# Nanobody side chains on a Mur ligase C-terminal domain, one replacement at a time

The surface covered here is a mixed one: greasy spots on helix and strand sit beside acidic loop residues, with a few basic side chains at the edges. It belongs to the Mur ligase C-terminal domain-containing protein from a Flavobacteriales bacterium, and the binder is a nanobody. Mur ligases help build the precursors of the bacterial cell wall.

No experiment stands behind any effect on binding described below: the structures are models, and the outcomes are computed from them.

Target sequence: MRATIQSIEKALDNKLVSARKENLQRLADIEHRLEFVATVDGVEYINDAKSTDVNSTWYSLDCLEGPVIWIASSCQFEEDYALLKEVDISNVKALIVLGEAKDEFVRRFDGRIELVTKVNTLTEAVSHAMIGSDKGDMVLFSPACSDYQNFRHYKEAGQQFRKAVREVQLINR

Starting nanobody: QVQLQESGGGLVQAGGSLRLSCAVSGITVSTYTMYWYRQAPGKQRELVAIILRSGRTYYADSAKGRFTISRDNTKNTVYLQMDNLKPEDTAVYYCNAQTAVDDYWGQGTQVTVSS

The predicted pose of the binder on its target:
């Protein structure tokens, strides 16, 4: 029964893939940590406002299959920027930076990400993400930075991201 | 110095067409992501269309099927062809050029669509 052994191995691989998808949906139930917000025109919007450092955002990016449109906060800490050179961002198709960004931060992505844009509000960030997206893309709000210029706390940032997704969804639908 | 100069705006009746131009000097448009934005009175500025350095384009839902962004590298100019215009398209239209570190804006051109 050689085919039976290979069939069992395939079934285990499929169960592992299914368990990863179920774990992602369960993470979406945890506020501001890879929290699924909505699907709009085949694009998933994910709130990861709790990722207030580069390592947390890196783990979040590693959890996502396929192309990611990454919304980040501007960072003021140079140590965080140096770490970004070592992060695998091959799944990131676009970067939208919320707030005033230092040239050092955005230069880390020069030549690695074709679309890098700066925005002033989360509503603008979500609008740009929606416009620049294709079916199958994921929009991830993951600040990668603890020094929020526009927010007091990650919960406030995450609540504003959810609100921005709903507002743009309602206005354009 | 870098200059982005929009032209081609004006008054047009609903259902009509306009072609906006953004003539660029001081930079090479093919090395920038080029955008068209618009701002209606009393509203926030909104993104209308994007053309990437690769030539790939994206459109806001309000523009899809009616507007076409394009680029002529030999003239260093970006265009917005606007067809089937509606009164809600009335706004000042702005050209914008971006890289990771650069962000250049034009002065805008008025488009007015009458019923």
């Amino acid at each position: 029964m050689r085919a039976t052994i290979q069939s069992i191995e395939k079934a285990l691989d499929n169960k592992l893939v299914s368990a990863r998808k179920e774990n992602l949906q369960r993470l979406a139930d945890i506020e501001h940590r890879l929290e699924f917000v909505a699907t709009v025109d085949g694009v998933e919007y994910i709130n990861d406002a709790k990722s207030t450092d580069v390592n947390s955002t890196w783990y979040s990016l590693d959890c996502l299959e396929g192309p990611v449109i990454w919304i980040a906060s501007s960072c003021q800490f140079e140590e965080d920027y140096a770490l970004l050179k070592e992060v695998d961002i091959s799944n990131v198709k676009a970067l939208i930076v919320l707030g005033e960004a230092k040239d050092e931060f955005v230069r880390r992505f020069d030549g690695r990400i074709e679309l890098v844009t700066k925005v002033n509000t989360l509503t603008e960030a979500v609008s740009h993400a929606m416009i620049g997206s294709d079916k199958g893309d994921m929009v991830l709000f993951s600040p990668a930075c603890s020094d929020y210029q526009n927010f007091r706390h990650y919960k406030e940032a995450g609540q504003q991201f959810r609100k921005a997704v709903r507002e743009v969804q309602l206005i354009n639908r | 110095q870098v200059q982005l100069q929009e032209s081609g705006g004006g008054l047009v009746q609903a259902g009509g067409s306009l072609r906006l131009s953004c003539a660029v000097s001081g930079i090479t448009v093919s090395t920038y992501t080029m955008y068209w934005y618009r701002q209606a009175p009393g509203k926030q500025r909104e993104l209308v269309a994007i053309i990437l350095r690769s030539g790939r384009t994206y459109y806001a839902d309000s523009a899809k099927g009616r507007f076409t962004i394009s680029r002529d590298n030999t003239k260093n100019t970006v265009y917005l062809q606007m067809d089937n215009l509606k009164p809600e398209d009335t706004a000042v239209y702005y050209c914008n050029a971006q890289t990771a570190v650069d962000d250049y804006w034009g002065q805008g051109t008025q488009v007015t669509v009458s019923s």

Numbering runs sequentially along each chain. On the target, His128, Ile131 and Gly132 lie in helices, Leu115 to Lys118 form a strand, and Lys93, Glu114 and Asp134 sit in loops. The nanobody reaches them mainly through its second and third CDR loops, helped by framework residues such as Tyr37 and Leu47. Each variant below is compared with the parent sequence, meaning the best design up to that point.

## 1. Tyrosine 58 to arginine, with threonine 99 to serine

Tyr58, in CDR2, hydrogen-bonded to target Lys93 and Asp134 and packed on Ile131 and Gly132. Thr99, in CDR3, only grazed Val116. Together, the two replacements were predicted to be neutral, and the parent sequence stayed as it was. Arg58 formed a salt bridge with Asp134 and kept the Gly132 contact, but its charge sat near that of Lys93. That gain and that cost may have offset each other.

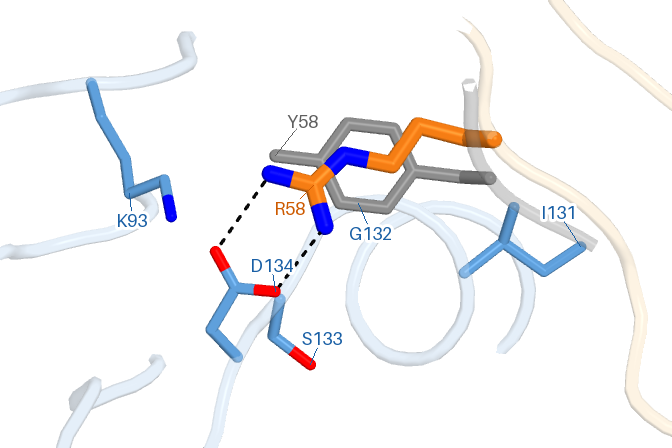
Close-up of tyrosine 58 to arginine, with the old side chain gray, the new one orange, and target Lys93, Ile131, Gly132, Ser133 and Asp134 blue. The close-ups each come from a single predicted structure, whose polar contacts are dashed; the text goes by what most predictions agree on, which may be fewer bonds.

## 2. Serine 54 to aspartate

Ser54, in CDR2, hydrogen-bonded to target Glu114 through both its backbone and its side chain. This variant was predicted to bind far more weakly, so serine was kept. The model gave no reliable placement for Asp54, and its contacts can't be read. A likely reason is repulsion, since the replacement puts a negative charge where the neighbor is a glutamate.

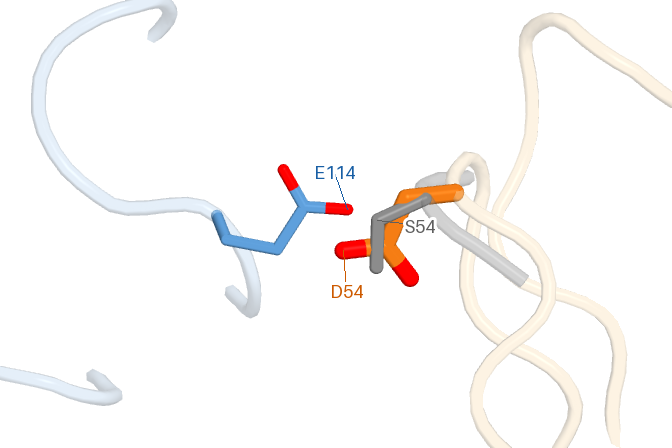
Close-up of serine 54 to aspartate beside target Glu114.

## 3. Tyrosine 58 to phenylalanine

This replacement removed only the hydroxyl from Tyr58, which was still bonded to target Lys93 and Asp134 and packed on Ile131 and Gly132. Computed binding went down sharply, and tyrosine stayed. Phe58 kept the packing on Ile131 and Gly132 but lost both hydrogen bonds. The ring alone was apparently not enough next to such polar neighbors.

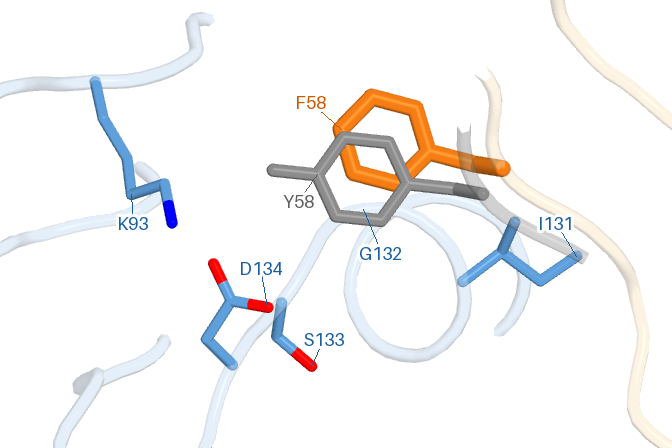
Close-up of tyrosine 58 to phenylalanine, with target Lys93, Ile131, Gly132, Ser133 and Asp134.

## 4. Threonine 33 to valine

Thr33, in CDR1, made only marginal contact with target Glu114 and Leu115. The replacement was predicted to improve binding, and valine 33 was carried forward. Val33 packed against Glu114, while the binder's Arg53 gained a salt bridge with that same glutamate. Some neighboring contacts were lost, including a backbone hydrogen bond from Ser54. Valine's greasier side chain probably suits this partly buried spot better than threonine's hydroxyl.

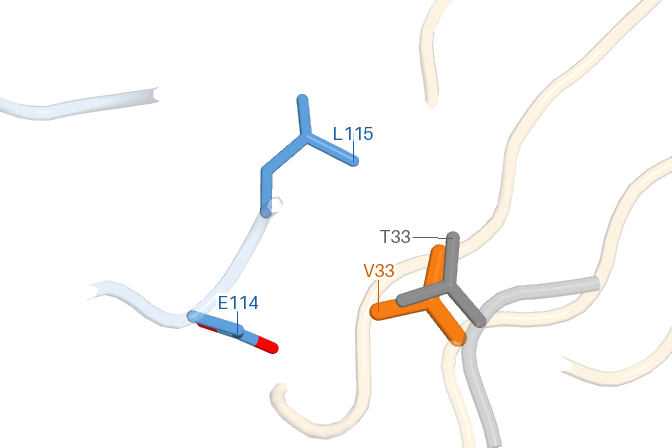
Close-up of threonine 33 to valine, with target Glu114 and Leu115.

## 5. Tyrosine 58 to phenylalanine, with valine 33 in place

The same replacement was repeated in the new parent sequence, where Tyr58 packed on target Ile131 and Gly132 and hydrogen-bonded to Asp134. Again it was predicted to impair binding severely, and tyrosine remained. This time Phe58 had no dependable position in the model. Loss of the hydroxyl is the explanation that fits both tests.

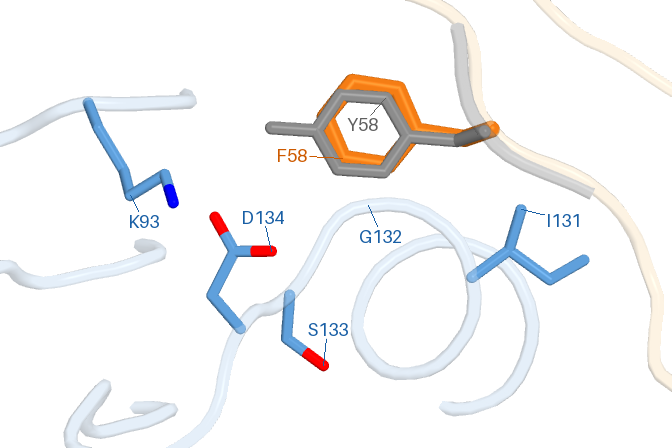
Close-up of tyrosine 58 to phenylalanine in the valine 33 background, with target Lys93, Ile131, Gly132, Ser133 and Asp134.

## 6. Glutamine 98 to arginine

Gln98, in CDR3, skimmed the target strand at Val116, Thr117 and Lys118 without a firm contact. With arginine there, computed binding went up, and the replacement joined the parent sequence. Arg98 hydrogen-bonded to Thr117. Elsewhere, the binder's Tyr35 shifted its contacts from Leu115 and Thr117 to His128. Arginine's longer polar side chain may simply reach the strand better.

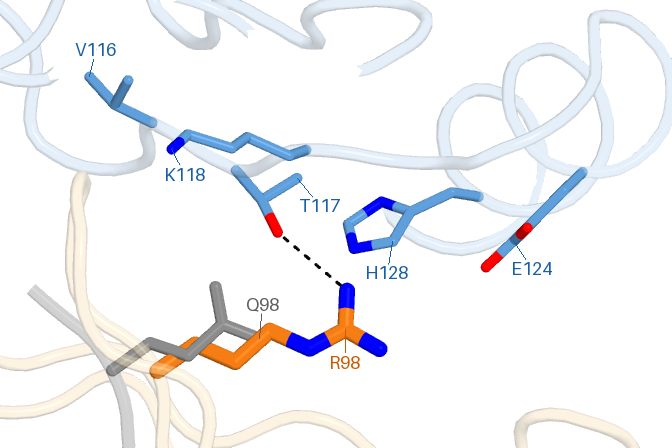
Close-up of glutamine 98 to arginine, with target Val116, Thr117, Lys118, Glu124 and His128.

## 7. Tyrosine 35 to threonine

Tyr35, in CDR1, both packed on target His128 and hydrogen-bonded to it. The replacement was predicted to be strongly deleterious and was dropped. Thr35 could not be placed with confidence. Threonine keeps a hydroxyl but has no aromatic ring, so lost packing against the histidine is a plausible cause.

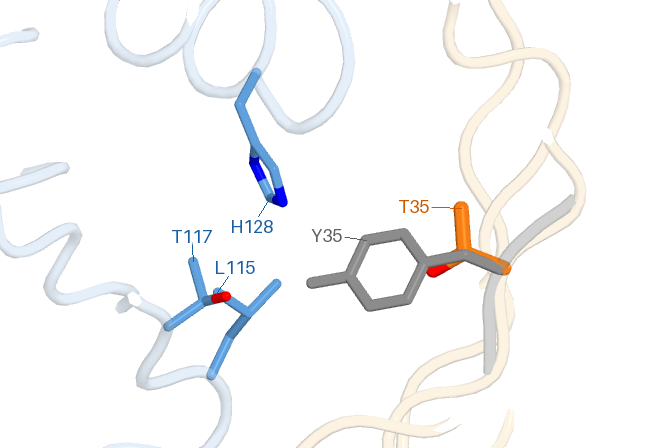
Close-up of tyrosine 35 to threonine, with the variant laid onto the earlier design's pose and target Leu115, Thr117 and His128 drawn.

## 8. Threonine 99 to aspartate

Thr99 still did little more than brush target Val116. Swapping in aspartate was predicted to be neutral, so threonine stayed in the parent sequence. Asp99 made the same faint contact with Val116, and a side chain that hardly meets the target has little to gain or lose.

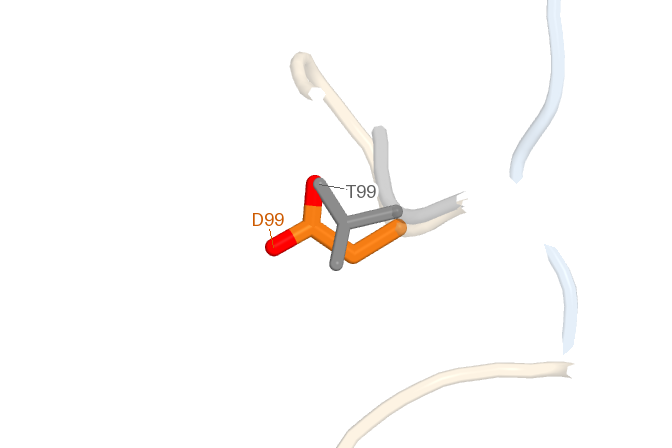
Close-up of threonine 99 to aspartate, where no target residue is close enough to be drawn.

## 9. Arginine 56 to isoleucine, with tyrosine 59 to histidine

Arg56, in CDR2, held a salt bridge with target Asp134, while neighboring Tyr59 lightly touched Ile131. The pair was predicted to bind far more weakly, and neither replacement was kept. Ile56 found no steady partner, His59 touched Ile131 as lightly as before, and Tyr35 lost its His128 contacts. The missing salt bridge is a likely contributor, though this variant can't separate the two changes.

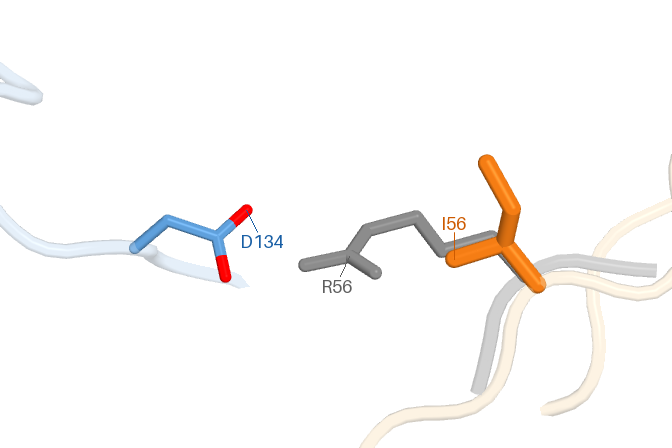
Close-up of arginine 56 to isoleucine, with target Asp134.

## 10. Arginine 56 to valine

Here Arg56, with its salt bridge to target Asp134, was replaced alone. A large drop in computed binding followed, and arginine was retained. Val56 had no lasting contact, and the bonds from Tyr35 to His128 and from Arg98 to Thr117 disappeared too. An uncharged side chain can't pair with Asp134, which probably explains at least part of the loss.

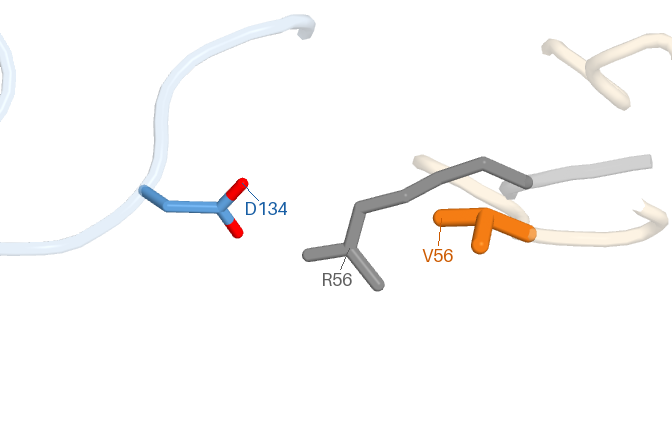
Close-up of arginine 56 to valine, with target Asp134.

## 11. Arginine 53 to histidine

The side chain of Arg53, in CDR2, hydrogen-bonded to the backbone of target Ile113 and Glu114. Histidine in its place was predicted to impair binding badly, and the parent sequence did not change. His53 kept the bond to the Glu114 backbone and packed on that residue, but lost the one to Ile113. Histidine is shorter and less reliably charged, which may matter beside an acidic residue.

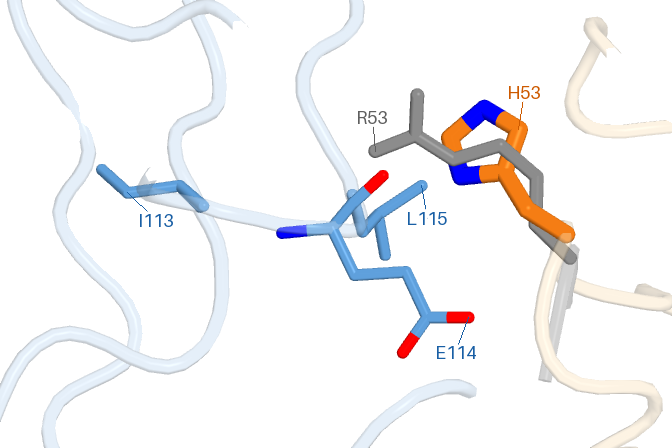
Close-up of arginine 53 to histidine, with target Ile113, Glu114 and Leu115.

## 12. Arginine 98 to tyrosine

Arg98, carried forward earlier, hydrogen-bonded to target Thr117. The tyrosine variant was predicted to bind much more weakly, so arginine stayed. No trustworthy pose emerged for Tyr98. The bulky ring may fit poorly here, but without readable contacts that is only a guess.

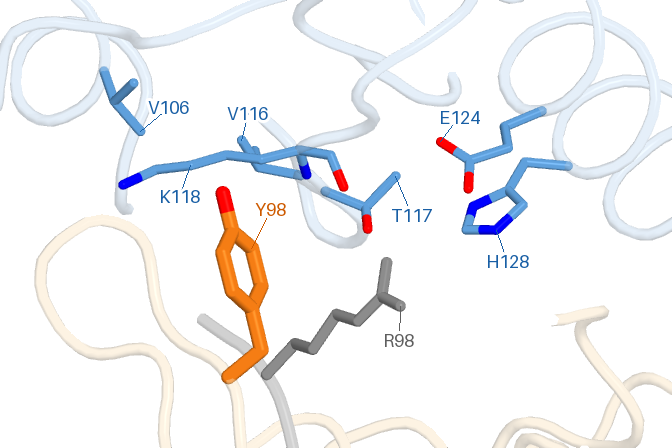
Close-up of arginine 98 to tyrosine, with target Val106, Val116, Thr117, Lys118, Glu124 and His128.

## 13. Threonine 99 to aspartate, with valine 101 to isoleucine

Thr99 barely met target Val116, while Val101, also in CDR3, packed on the target's Asp103 and Arg107. The combination was predicted to be beneficial, and both replacements entered the parent sequence. Ile101 packed on target Asp103 and Val106, and its backbone hydrogen-bonded to Lys118. Asp99 came near Val116, Thr117 and Lys118 without firm contact. Since aspartate 99 alone had been neutral in this same parent sequence, the gain points toward isoleucine's extra greasy bulk, although the two may work together.

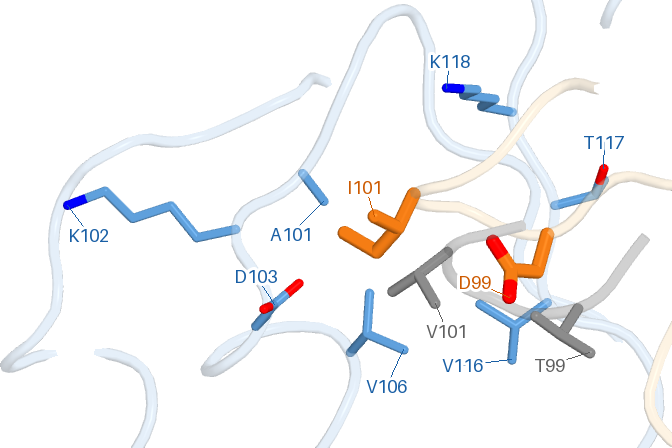
Close-up of valine 101 to isoleucine and threonine 99 to aspartate, with target Ala101, Lys102, Asp103, Val106, Val116, Thr117 and Lys118.

## 14. Arginine 53 to leucine, with tyrosine 59 to isoleucine

Arg53 still bonded to the backbone of target Ile113 and Glu114, and Tyr59 lightly touched Ile131. Together the replacements were predicted to be highly deleterious, and both were discarded. Neither new side chain was placed reliably. Leucine can't form Arg53's hydrogen bonds, a probable part of the problem, but the share due to position 59 is unknown.

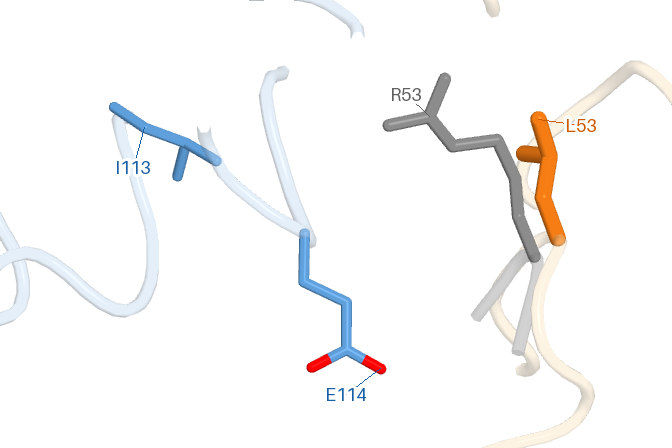
Close-up of arginine 53 to leucine, with target Ile113 and Glu114.

## 15. Isoleucine 50 to valine, with isoleucine 101 to methionine

Ile50, in CDR2, packed on target Ile131. Ile101 packed on Asp103 and Val106 and bonded to Lys118 through its backbone. Computed binding fell steeply, and both isoleucines were kept. The model was unsure of both new residues, so the contacts don't explain the result or show which replacement did the harm.

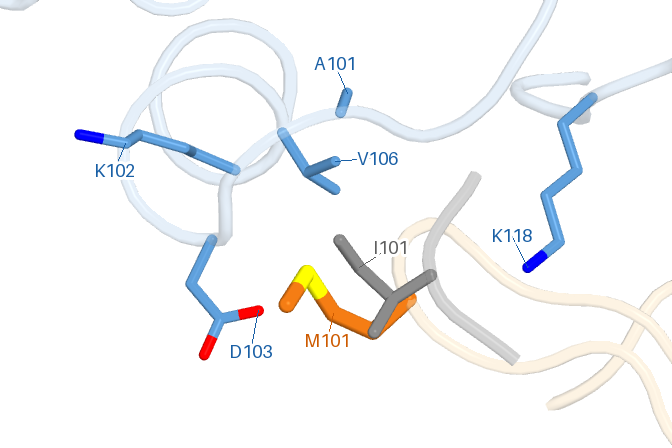
Close-up of isoleucine 101 to methionine, with the variant laid onto the earlier design's pose and target Ala101, Lys102, Asp103, Val106 and Lys118 drawn.

## 16. Tyrosine 35 to asparagine

By now Tyr35 hydrogen-bonded to target Thr117 and His128 and packed on the histidine. Asparagine was predicted to impair binding greatly, and tyrosine stayed. Asn35 scarcely met His128, and Arg98 swung from Thr117 to a salt bridge with target Glu124. Asparagine is polar but small and not aromatic, so it probably can't fill tyrosine's place.

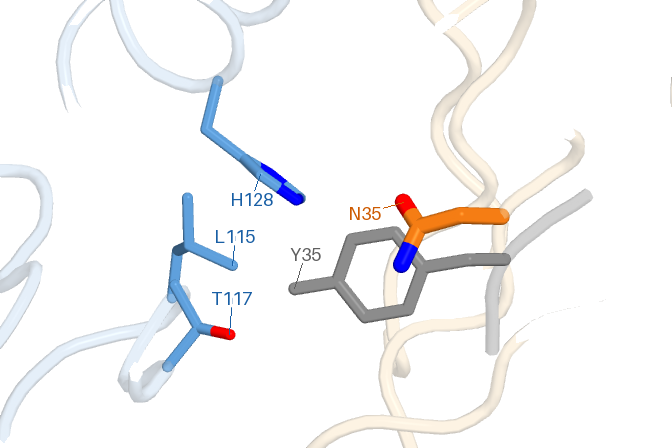
Close-up of tyrosine 35 to asparagine, with target Leu115, Thr117 and His128.

## 17. Tyrosine 58 to lysine

Tyr58 packed on target Ile131 and Gly132 and hydrogen-bonded to Asp134. The lysine variant was predicted to bind far more weakly and was rejected. Yet Lys58 kept the packing and gained a salt bridge with Asp134, so its own contacts don't explain the drop. Losses elsewhere, at Tyr35 with His128 and Arg98 with Thr117, may be part of it.

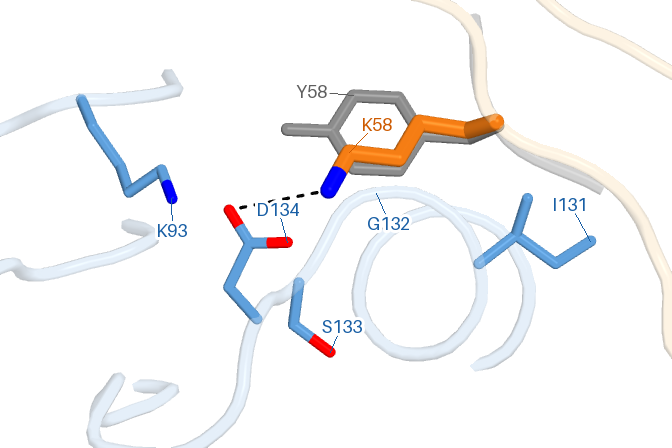
Close-up of tyrosine 58 to lysine, with target Lys93, Ile131, Gly132, Ser133 and Asp134.

## 18. Arginine 53 to tyrosine, with tyrosine 58 to alanine

Arg53 bonded to the backbone of target Ile113 and Glu114, and Tyr58 made its usual contacts with Ile131, Gly132 and Asp134. The double replacement was predicted to be severely deleterious, and the parent sequence stood. Neither new residue had a dependable pose. Alanine offers neither ring nor hydroxyl, a likely handicap, but the two effects can't be separated.

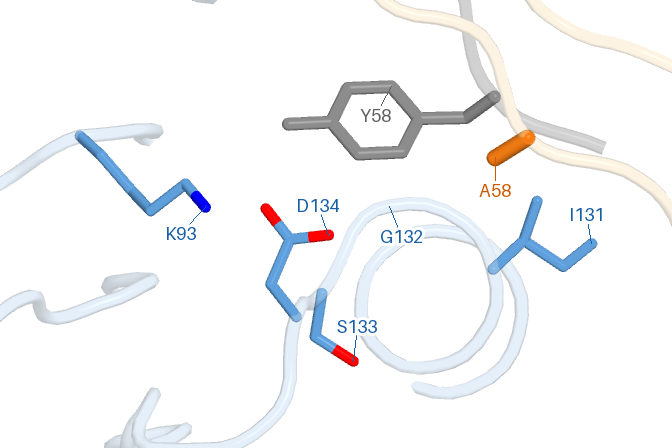
Close-up of tyrosine 58 to alanine, with target Lys93, Ile131, Gly132, Ser133 and Asp134.

## The final design

The best design carries valine 33, arginine 98, aspartate 99 and isoleucine 101, and is predicted to bind far more tightly than the starting nanobody.

Final nanobody: QVQLQESGGGLVQAGGSLRLSCAVSGITVSTYVMYWYRQAPGKQRELVAIILRSGRTYYADSAKGRFTISRDNTKNTVYLQMDNLKPEDTAVYYCNARDAIDDYWGQGTQVTVSS

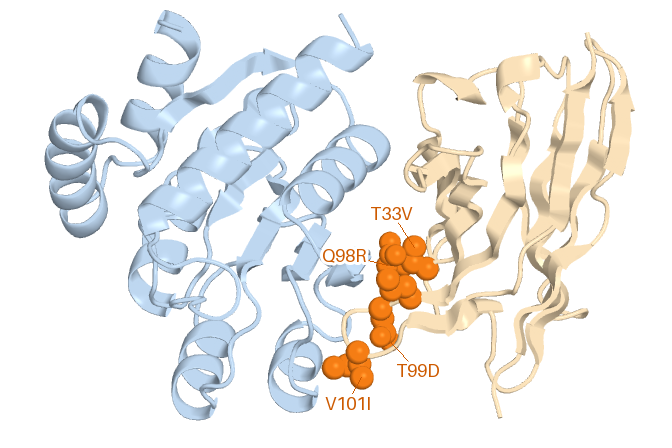
The whole final complex, with the target pale blue, the binder pale orange, and the side chains that differ from the start shown as orange spheres.

## What this target wants from a binder

The predictions favor aromatic residues with a hydroxyl at two positions. Tyr35 serves His128 and Thr117, and neither small polar substitute held up. Tyr58 combines packing on Ile131 and Gly132 with a bond to Asp134. Phenylalanine failed there twice and lysine once, while arginine was tolerated in the starting design, alongside serine 99.

Arginine is favored at 53, 56 and 98, facing the Ile113 and Glu114 backbone, Asp134, and the Thr117 strand respectively. Valine at 56, histidine at 53 and tyrosine at 98 each did large predicted harm on their own. Near Glu114, avoid adding negative charge: aspartate at 54 fared badly.

Greasy, branched side chains suit 33 and probably 101, where isoleucine's gain came together with aspartate 99. Position 99 itself looks permissive. Positions 50 and 59 changed only in company, so their preferences remain open.